Mutants of a nanobody designed against YcfA-like

Target, YcfA-like: MDSREVVKRLKADGWRVVDQPGSHLQLKHPIKRGRVTVPHPEKDLKPGTLRSIEKQSGVSMRKT

Starting nanobody, numbered sequentially along the chain: EVQLVESGGGVVQPGGSLRLSCAASGFTISRYVMYWYRQAAGIERELIASINVNGRPNYVDSVKGRFTISRDNSENTMYLQMNSLRAEDTGLYYCARRLRDPDGDDYSKKNLRLYWGQGTLVTVSS

Structure prediction before any mutation:
């Protein structure tokens, strides 16, 4: 899955980019706790990375 | 023109219930993350709930279990069901949508750039 699609889904949930150290985006949510990290730009995020993002965010990263 | 109109506020005793409405026009409500804020006198506006594009709600701890956010996409309207109201819930209640979702610029840097309604007053008094 393209990192742009991952970020799109996170923003639809209310996550917003707050920093980009190196090639990683850091996102925060105004109500949900924690920080989500997304490798960006990345054409094909690894399944393990997608599962980690899903767990951190509570947002599905499954292809539909 | 983006417009948000809150209604349903009133005076209620502690333990009572109210349902607030937020009628949206000039945009499709289901395409945006929508928020409820409240403001007590002399205090900054406080975010209390959100509903994401997919209809999934989030609540701050002070209202979780008592308030329910929902929306009706066919009416382009968002709701806040408030149960078990307390005196500290008294305030002006606003619905809001972000002005824009710019890449790399986010709510953490300043108070949110939001479209606001006029607010609806909720008074919880014995």
């Amino acid at each position: 899955m393209d990192s742009r699609e991952v970020v799109k889904r996170l923003k639809a949930d209310g996550w917003r980019v707050v920093d980009q150290p190196g090639s990683h985006l850091q996102l925060k949510h105004p109500i949900k706790r924690g920080r989500v990290t997304v490798p960006h730009p990345e054409k094909d995020l690894k399944p393990g990375t997608l599962r980690s993002i899903e767990k951190q965010s509570g947002v599905s990263m499954r292809k539909t | 023109e983006v417009q948000l109109v809150e209604s349903g506020g009133g005076v209620v005793q502690p333990g009572g219930s109210l349902r607030l409405s937020c009628a949206a026009s000039g945009f499709t409500i289901s395409r945006y993350v929508m928020y409820w804020y409240r403001q007590a006198a002399g205090i900054e506006r406080e975010l209390i709930a959100s509903i994401n594009v997919n209809g999934r709600p989030n609540y701050v701890d002070s209202v979780k279990g008592r308030f329910t956010i929902s929306r009706d996409n066919s009416e382009n309207t968002m709701y806040l069901q408030m149960n078990s109201l307390r005196a500290e819930d008294t305030g002006l209640y606003y619905c809001a949508r972000r002005l824009r979702d710019p890449d790399g610029d986010d709510y953490s840097k300043k108070n949110l750039r939001l479209y606001w309604g006029q607010g609806t007053l909720v008074t919880v008094s014995s």

All structures and binding outcomes here are computational estimates, and none has been measured.

The first mutant, Asn58Phe, was predicted to bind worse than the starting nanobody. In the binder's CDR2 loop, Asn58 had rested against Ile31 and Lys32 in a loop of the target. With phenylalanine there, the complex could not be modelled reliably. The rigid ring may have been too bulky for the site, but there were no dependable contacts to confirm this. Asn58 was retained.

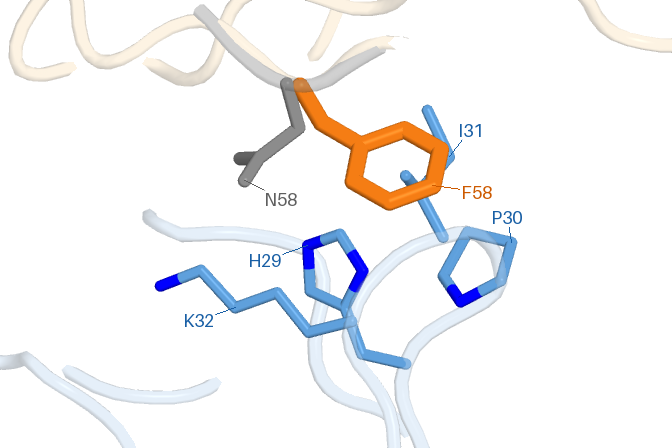
Asn58Phe laid onto the earlier pose, with the old side chain gray, the new one orange, and target His29, Pro30, Ile31 and Lys32 blue. Throughout, dashed lines are the polar contacts of just the one model drawn; the discussion ignores those that don't recur across predictions.

Arg98Pro, in CDR3, was predicted to bind better. The binder's arginine had lain against target Arg16, bringing two positive charges together, whereas proline made no consistent contact with the target. The binder shifted, so that its Val33 met target Ala12, its Tyr107 met target Val7, and its Asp106 formed a backbone hydrogen bond with target Lys11. Relief of charge repulsion probably contributed, though proline may also have shaped the loop. This mutant became the best design so far.

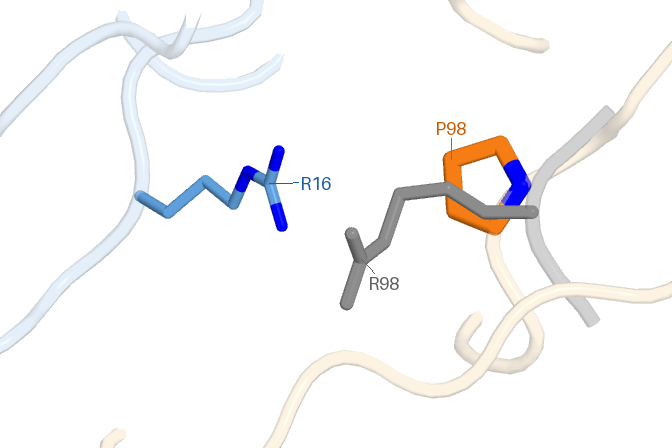
Arg98Pro in the binder, beside target Arg16.

With Asn52Ile, the nanobody was predicted to bind far worse than the best design so far. Asn52 in CDR2 had both touched target Asp13 and formed a hydrogen bond with it, and the mutant had no credible binding arrangement. Isoleucine has no polar side-chain group, so it probably deprived the aspartate of a partner. The change was discarded.

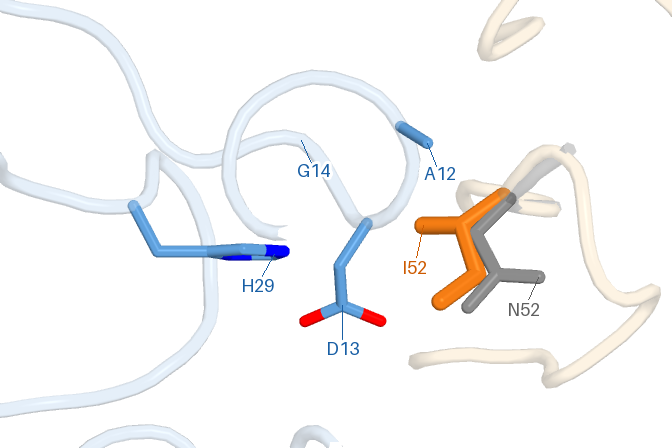
Asn52Ile superimposed on the earlier pose, with target Ala12, Asp13, Gly14 and His29.

Lys109Trp left predicted binding about the same. The CDR3 lysine had lain along Val18 and Asp19 on a target strand, and tryptophan kept only the Val18 contact. The contacts with target Ala12, Val7 and Lys11 that had appeared with Pro98 were also lost. Either the large ring made up for these losses or they mattered little. Lys109 stayed.

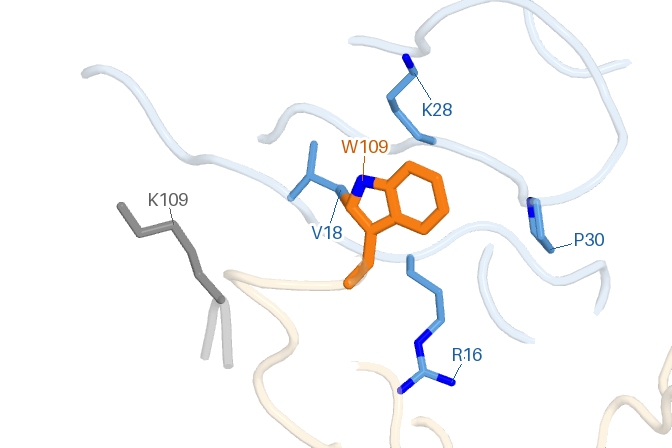
Lys109Trp with the old binder laid onto the new pose, near target Arg16, Val18, Lys28 and Pro30.

The Asn52Thr mutant was expected to bind far worse. It gave up the asparagine that bonded to target Asp13, and no trustworthy complex emerged. Threonine can form hydrogen bonds, but it is shorter and branches next to the backbone. Polarity alone therefore seemed insufficient, with the reach and geometry of the amide likely to matter too. Asn52 was kept.

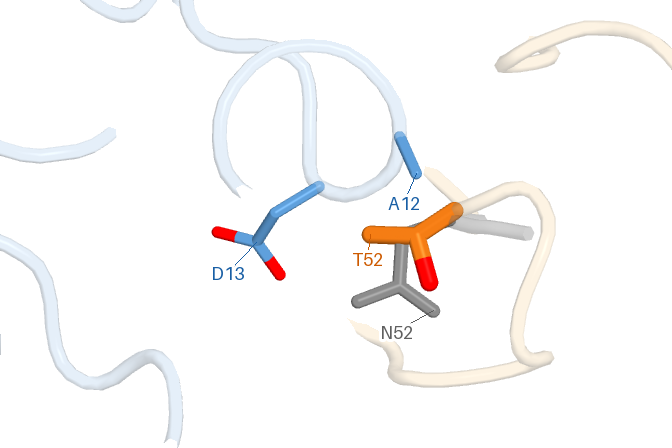
Asn52Thr alongside target Ala12 and Asp13.

For Leu112Trp, in CDR3, predicted binding was essentially unchanged. Leucine and tryptophan both leaned on target Arg16, while binder Lys109 lost its contact with target Val18 in the mutant. An aromatic ring can pair favorably with arginine, but here the larger side chain found no new partner and brought no apparent benefit. The change was not carried forward.

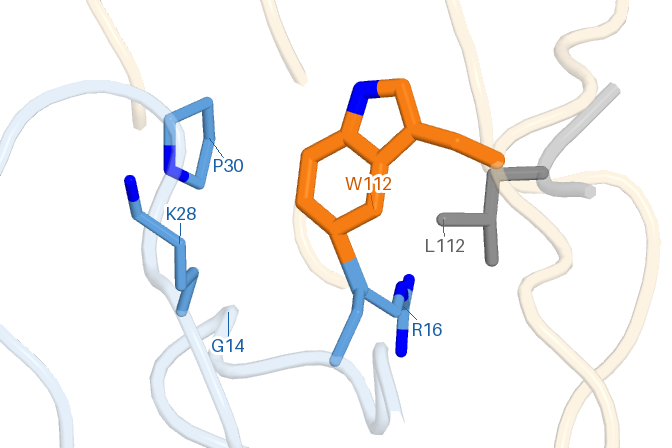
Leu112Trp shown with target Gly14, Arg16, Lys28 and Pro30.

Val53Arg was predicted to bind far worse. Val53 in CDR2 had sat against Ala12, near the end of a target helix, and their backbones had shared a hydrogen bond. The mutant could not be placed on the target with confidence. Arginine has the same backbone groups, so its long, charged side chain may have prevented the close approach that this bond needs. Valine remained.

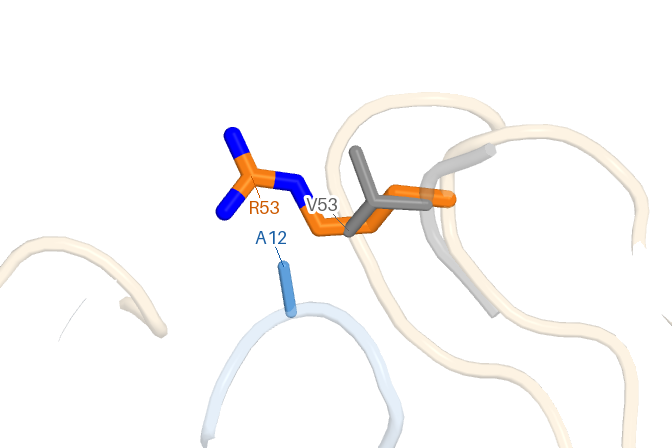
Val53Arg next to target Ala12.

Leu112Tyr gave a nanobody predicted to bind better. Tyrosine preserved the leucine's contact with target Arg16, reached target Val17 as well, and formed a hydrogen bond to the Val17 backbone. Elsewhere, binder Pro102 came against target Ala12. Since tryptophan had made no difference, the gain seemed to reflect how tyrosine's shape and hydroxyl group suited this strand more than aromatic bulk itself. Tyr112 joined Pro98 in the best design so far.

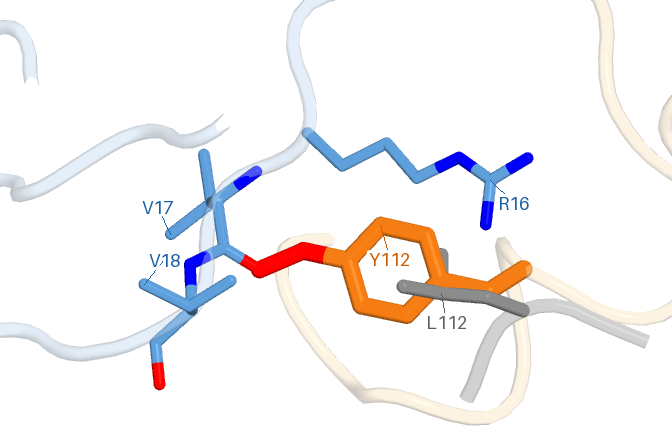
Leu112Tyr with target strand residues Arg16, Val17 and Val18.

Predicted binding was far worse for Asn52His. Where asparagine had made its hydrogen bond to target Asp13, histidine left no reliable model to inspect. Its ring can also donate a hydrogen bond, but it is larger and holds its nitrogens in different positions, which may have made it a poor substitute for the amide. The mutant was set aside.

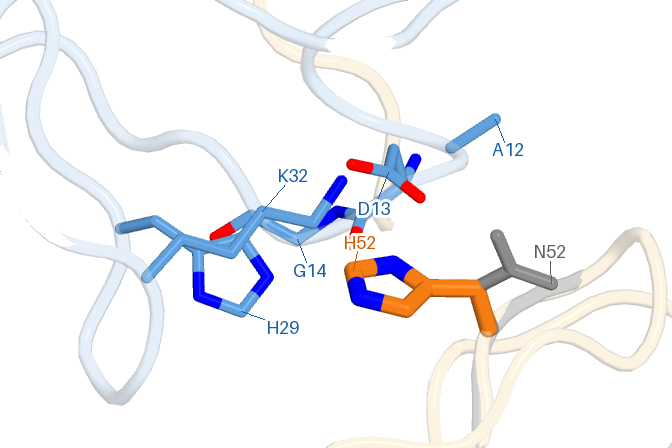
Asn52His overlaid on the earlier pose, among target Ala12, Asp13, Gly14, His29 and Lys32.

The Asn58Leu mutant was predicted to bind better. Leucine touched the same target residues as asparagine, Ile31 and Lys32. Being similar in size but nonpolar, it plausibly made a better match for the isoleucine and the hydrocarbon stretch of the lysine. The gain came even though binder Pro102 lost touch with target Ala12 and binder Tyr112 lost its hydrogen bond to target Val17 in this model. Leu58 was carried forward with Pro98 and Tyr112.

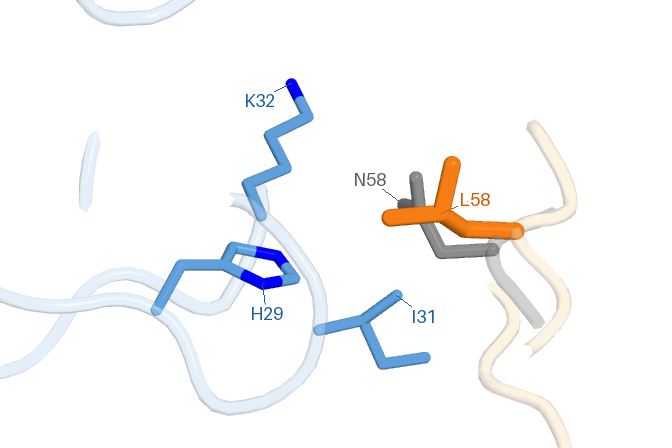
Asn58Leu beside target His29, Ile31 and Lys32.

Val33Ile, in CDR1, was expected to bind far worse than the best design so far. Valine had nestled against target Ala12, Asp13 and Gly14, where the helix gives way to a loop. Isoleucine is only one methylene group larger, yet no dependable complex was obtained. This suggested a close fit with little spare room, and Val33 was left in place.

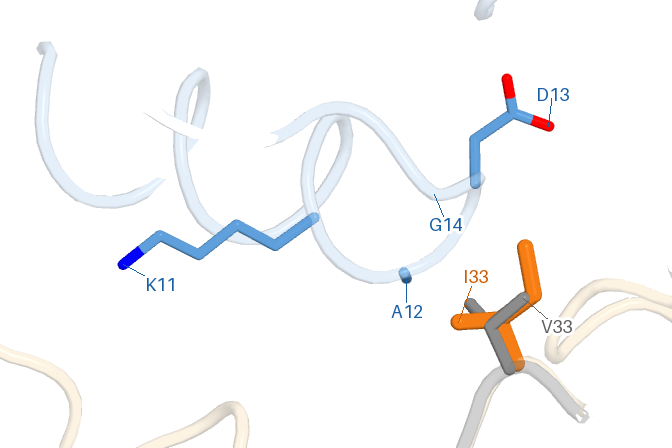
Val33Ile with target Lys11, Ala12, Asp13 and Gly14.

With Gly104Asp in CDR3, the nanobody was predicted to bind better. Both glycine and aspartate made a backbone hydrogen bond to target Lys11. Binder Lys110 gained a contact with target Val18, while binder Asp103 lost a salt bridge to target Lys8, and binder Asp106 and Tyr107 lost their respective hydrogen bond and contact with Lys11. These contacts did not clearly explain the gain. Aspartate may have restrained the loop or complemented the positive charge of the target helix. Asp104 was added to the best design so far.

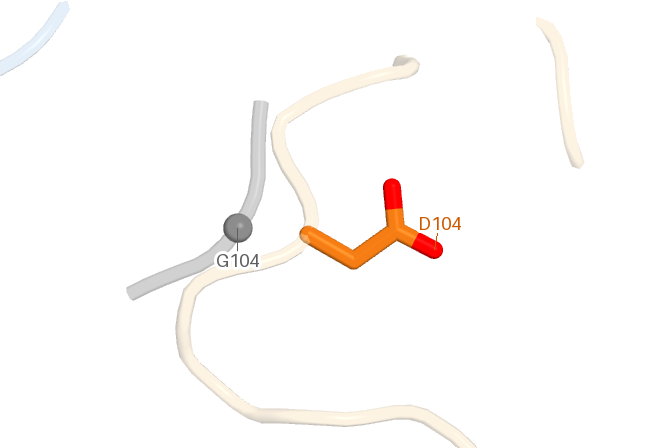
Gly104Asp in the binder, with no target residue near enough to be drawn.

Asp105Tyr made little difference to predicted binding. The CDR3 aspartate had formed a salt bridge with target Arg4, whereas tyrosine only grazed target Arg4 and Lys8. The salt bridge thus appeared to contribute little, as can happen when charged groups are about as well satisfied by water as by each other. Asp105 was retained.

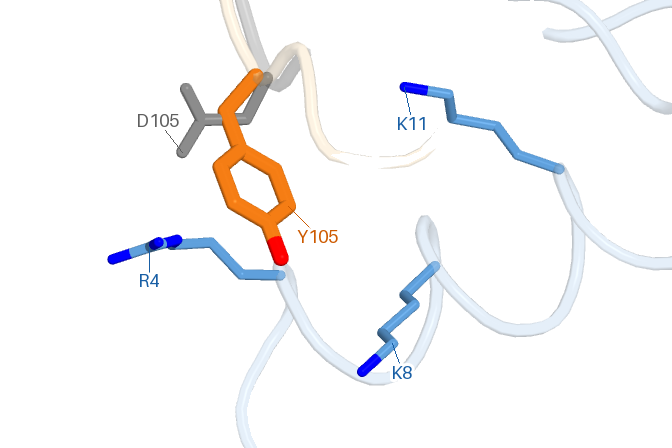
Asp105Tyr near target Arg4, Lys8 and Lys11.

Asn52Ile, now made on the design carrying Leu58, Pro98, Asp104 and Tyr112, was again predicted to bind far worse. Asn52 had still been bonded to target Asp13, and replacing it left the binding mode uncertain. The changes accumulated elsewhere apparently could not compensate for the loss of this polar pairing, and the mutant was dropped.

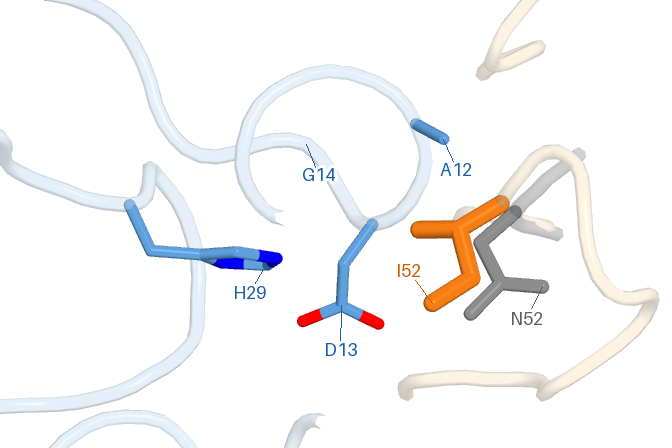
Asn52Ile placed on the preceding design's pose, beside target Ala12, Asp13, Gly14 and His29.

Leu58Phe was predicted to bind worse. Phenylalanine kept the leucine's contacts with target Ile31 and Lys32 and extended to target Asp13 and His29. Binder Arg56 gained a hydrogen bond to the backbone of target Gly58, but also came near the positive charge of target Lys32. That repulsion, or crowding around Asp13, may have outweighed the added contacts. Phenylalanine had now fared worse than both asparagine and leucine, and Leu58 stayed.

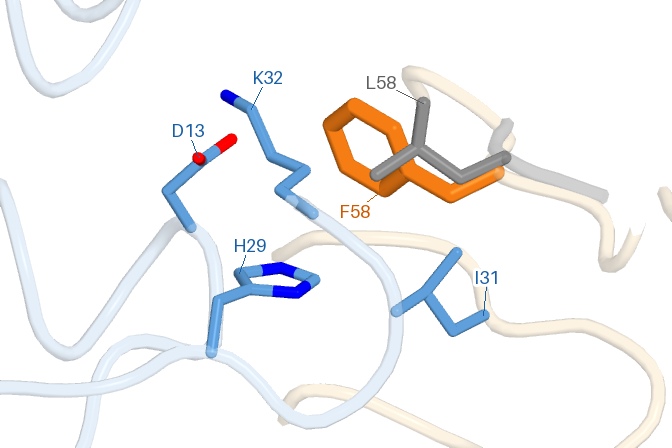
Leu58Phe among target Asp13, His29, Ile31 and Lys32.

The Asp105Gly mutant was predicted to bind about as well as the best design so far. The salt bridge to target Arg4 disappeared, and glycine made no lasting contact. Binder Asp103 regained its salt bridge to target Lys8, binder Asp104 traded its backbone hydrogen bond to target Lys11 for a salt bridge, and binder Lys110 lost contact with target Val18. Neighboring acidic residues may thus have compensated. The change was not kept.

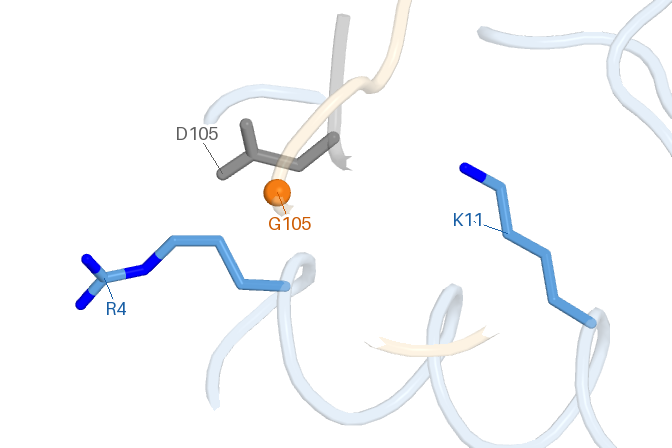
Asp105Gly shown with target Arg4 and Lys11.

For Val53Asp, predicted binding was far worse. Valine had provided both side-chain contact and a backbone hydrogen bond to target Ala12, and the mutant yielded no convincing complex. With arginine and aspartate both unfavorable, the site seemed to need a compact nonpolar group and to tolerate neither charge. Val53 was kept.

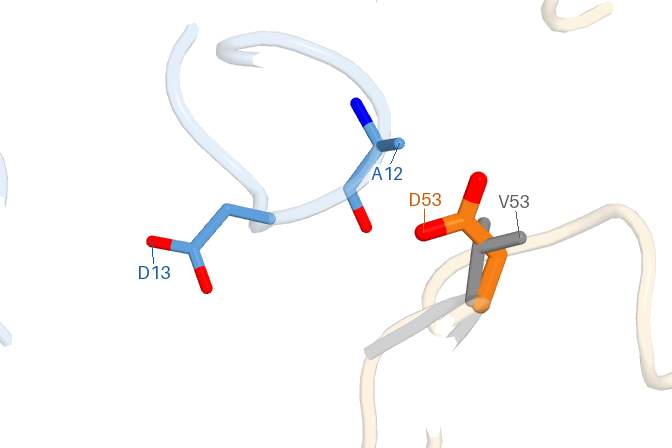
Val53Asp laid onto the earlier pose, next to target Ala12 and Asp13.

The best design overall carried Asn58Leu + Arg98Pro + Gly104Asp + Leu112Tyr. It was predicted to bind far better than the starting nanobody, and its interface was modelled with confidence.

Final sequence: EVQLVESGGGVVQPGGSLRLSCAASGFTISRYVMYWYRQAAGIERELIASINVNGRPLYVDSVKGRFTISRDNSENTMYLQMNSLRAEDTGLYYCARPLRDPDDDDYSKKNYRLYWGQGTLVTVSS

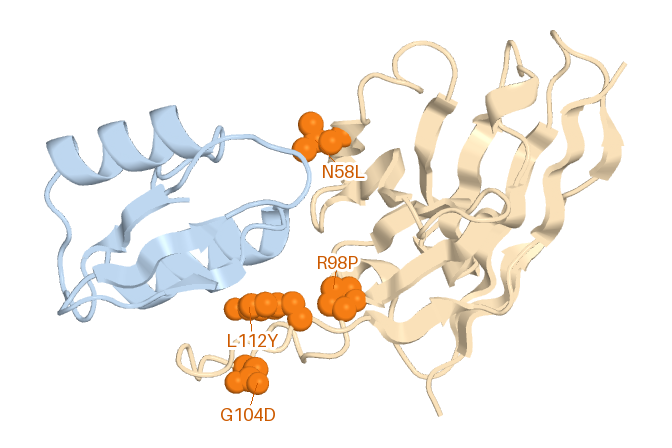
The whole final complex, with the target pale blue, the binder pale orange, and the side chains that differ from the start as orange spheres.

Against this target, the predictions favored a close fit around target Ala12, Asp13 and Gly14. Binder Asn52 supplied the hydrogen bond to Asp13, and isoleucine, threonine and histidine could not replace it. Compact valines were preferred at binder positions 33 and 53, the latter also bonding backbone to backbone with Ala12. On the target loop from Pro30 to Lys32, a medium-sized aliphatic side chain did best at binder position 58. Binder Tyr35 and Leu47 also touched that loop, though neither was varied.

In CDR3, the predictions favored proline over arginine at position 98, near target Arg16, and aspartate over glycine at position 104. Tyrosine was preferred at position 112, where it lay along target Arg16 and Val17 and again bonded to the Val17 backbone in the final model. Binder Tyr107 contacted target Val7, Val17, Leu25 and His40, and binder Lys110 contacted target Val18 and Asp19, but their importance went untested. Binder positions 105 and 109 tolerated the changes tried without benefiting. On these predictions, the things to avoid in the binder were losing the amide at 52, placing a charge at 53, adding bulk at 33, using phenylalanine at 58, and setting a positive side chain against target Arg16.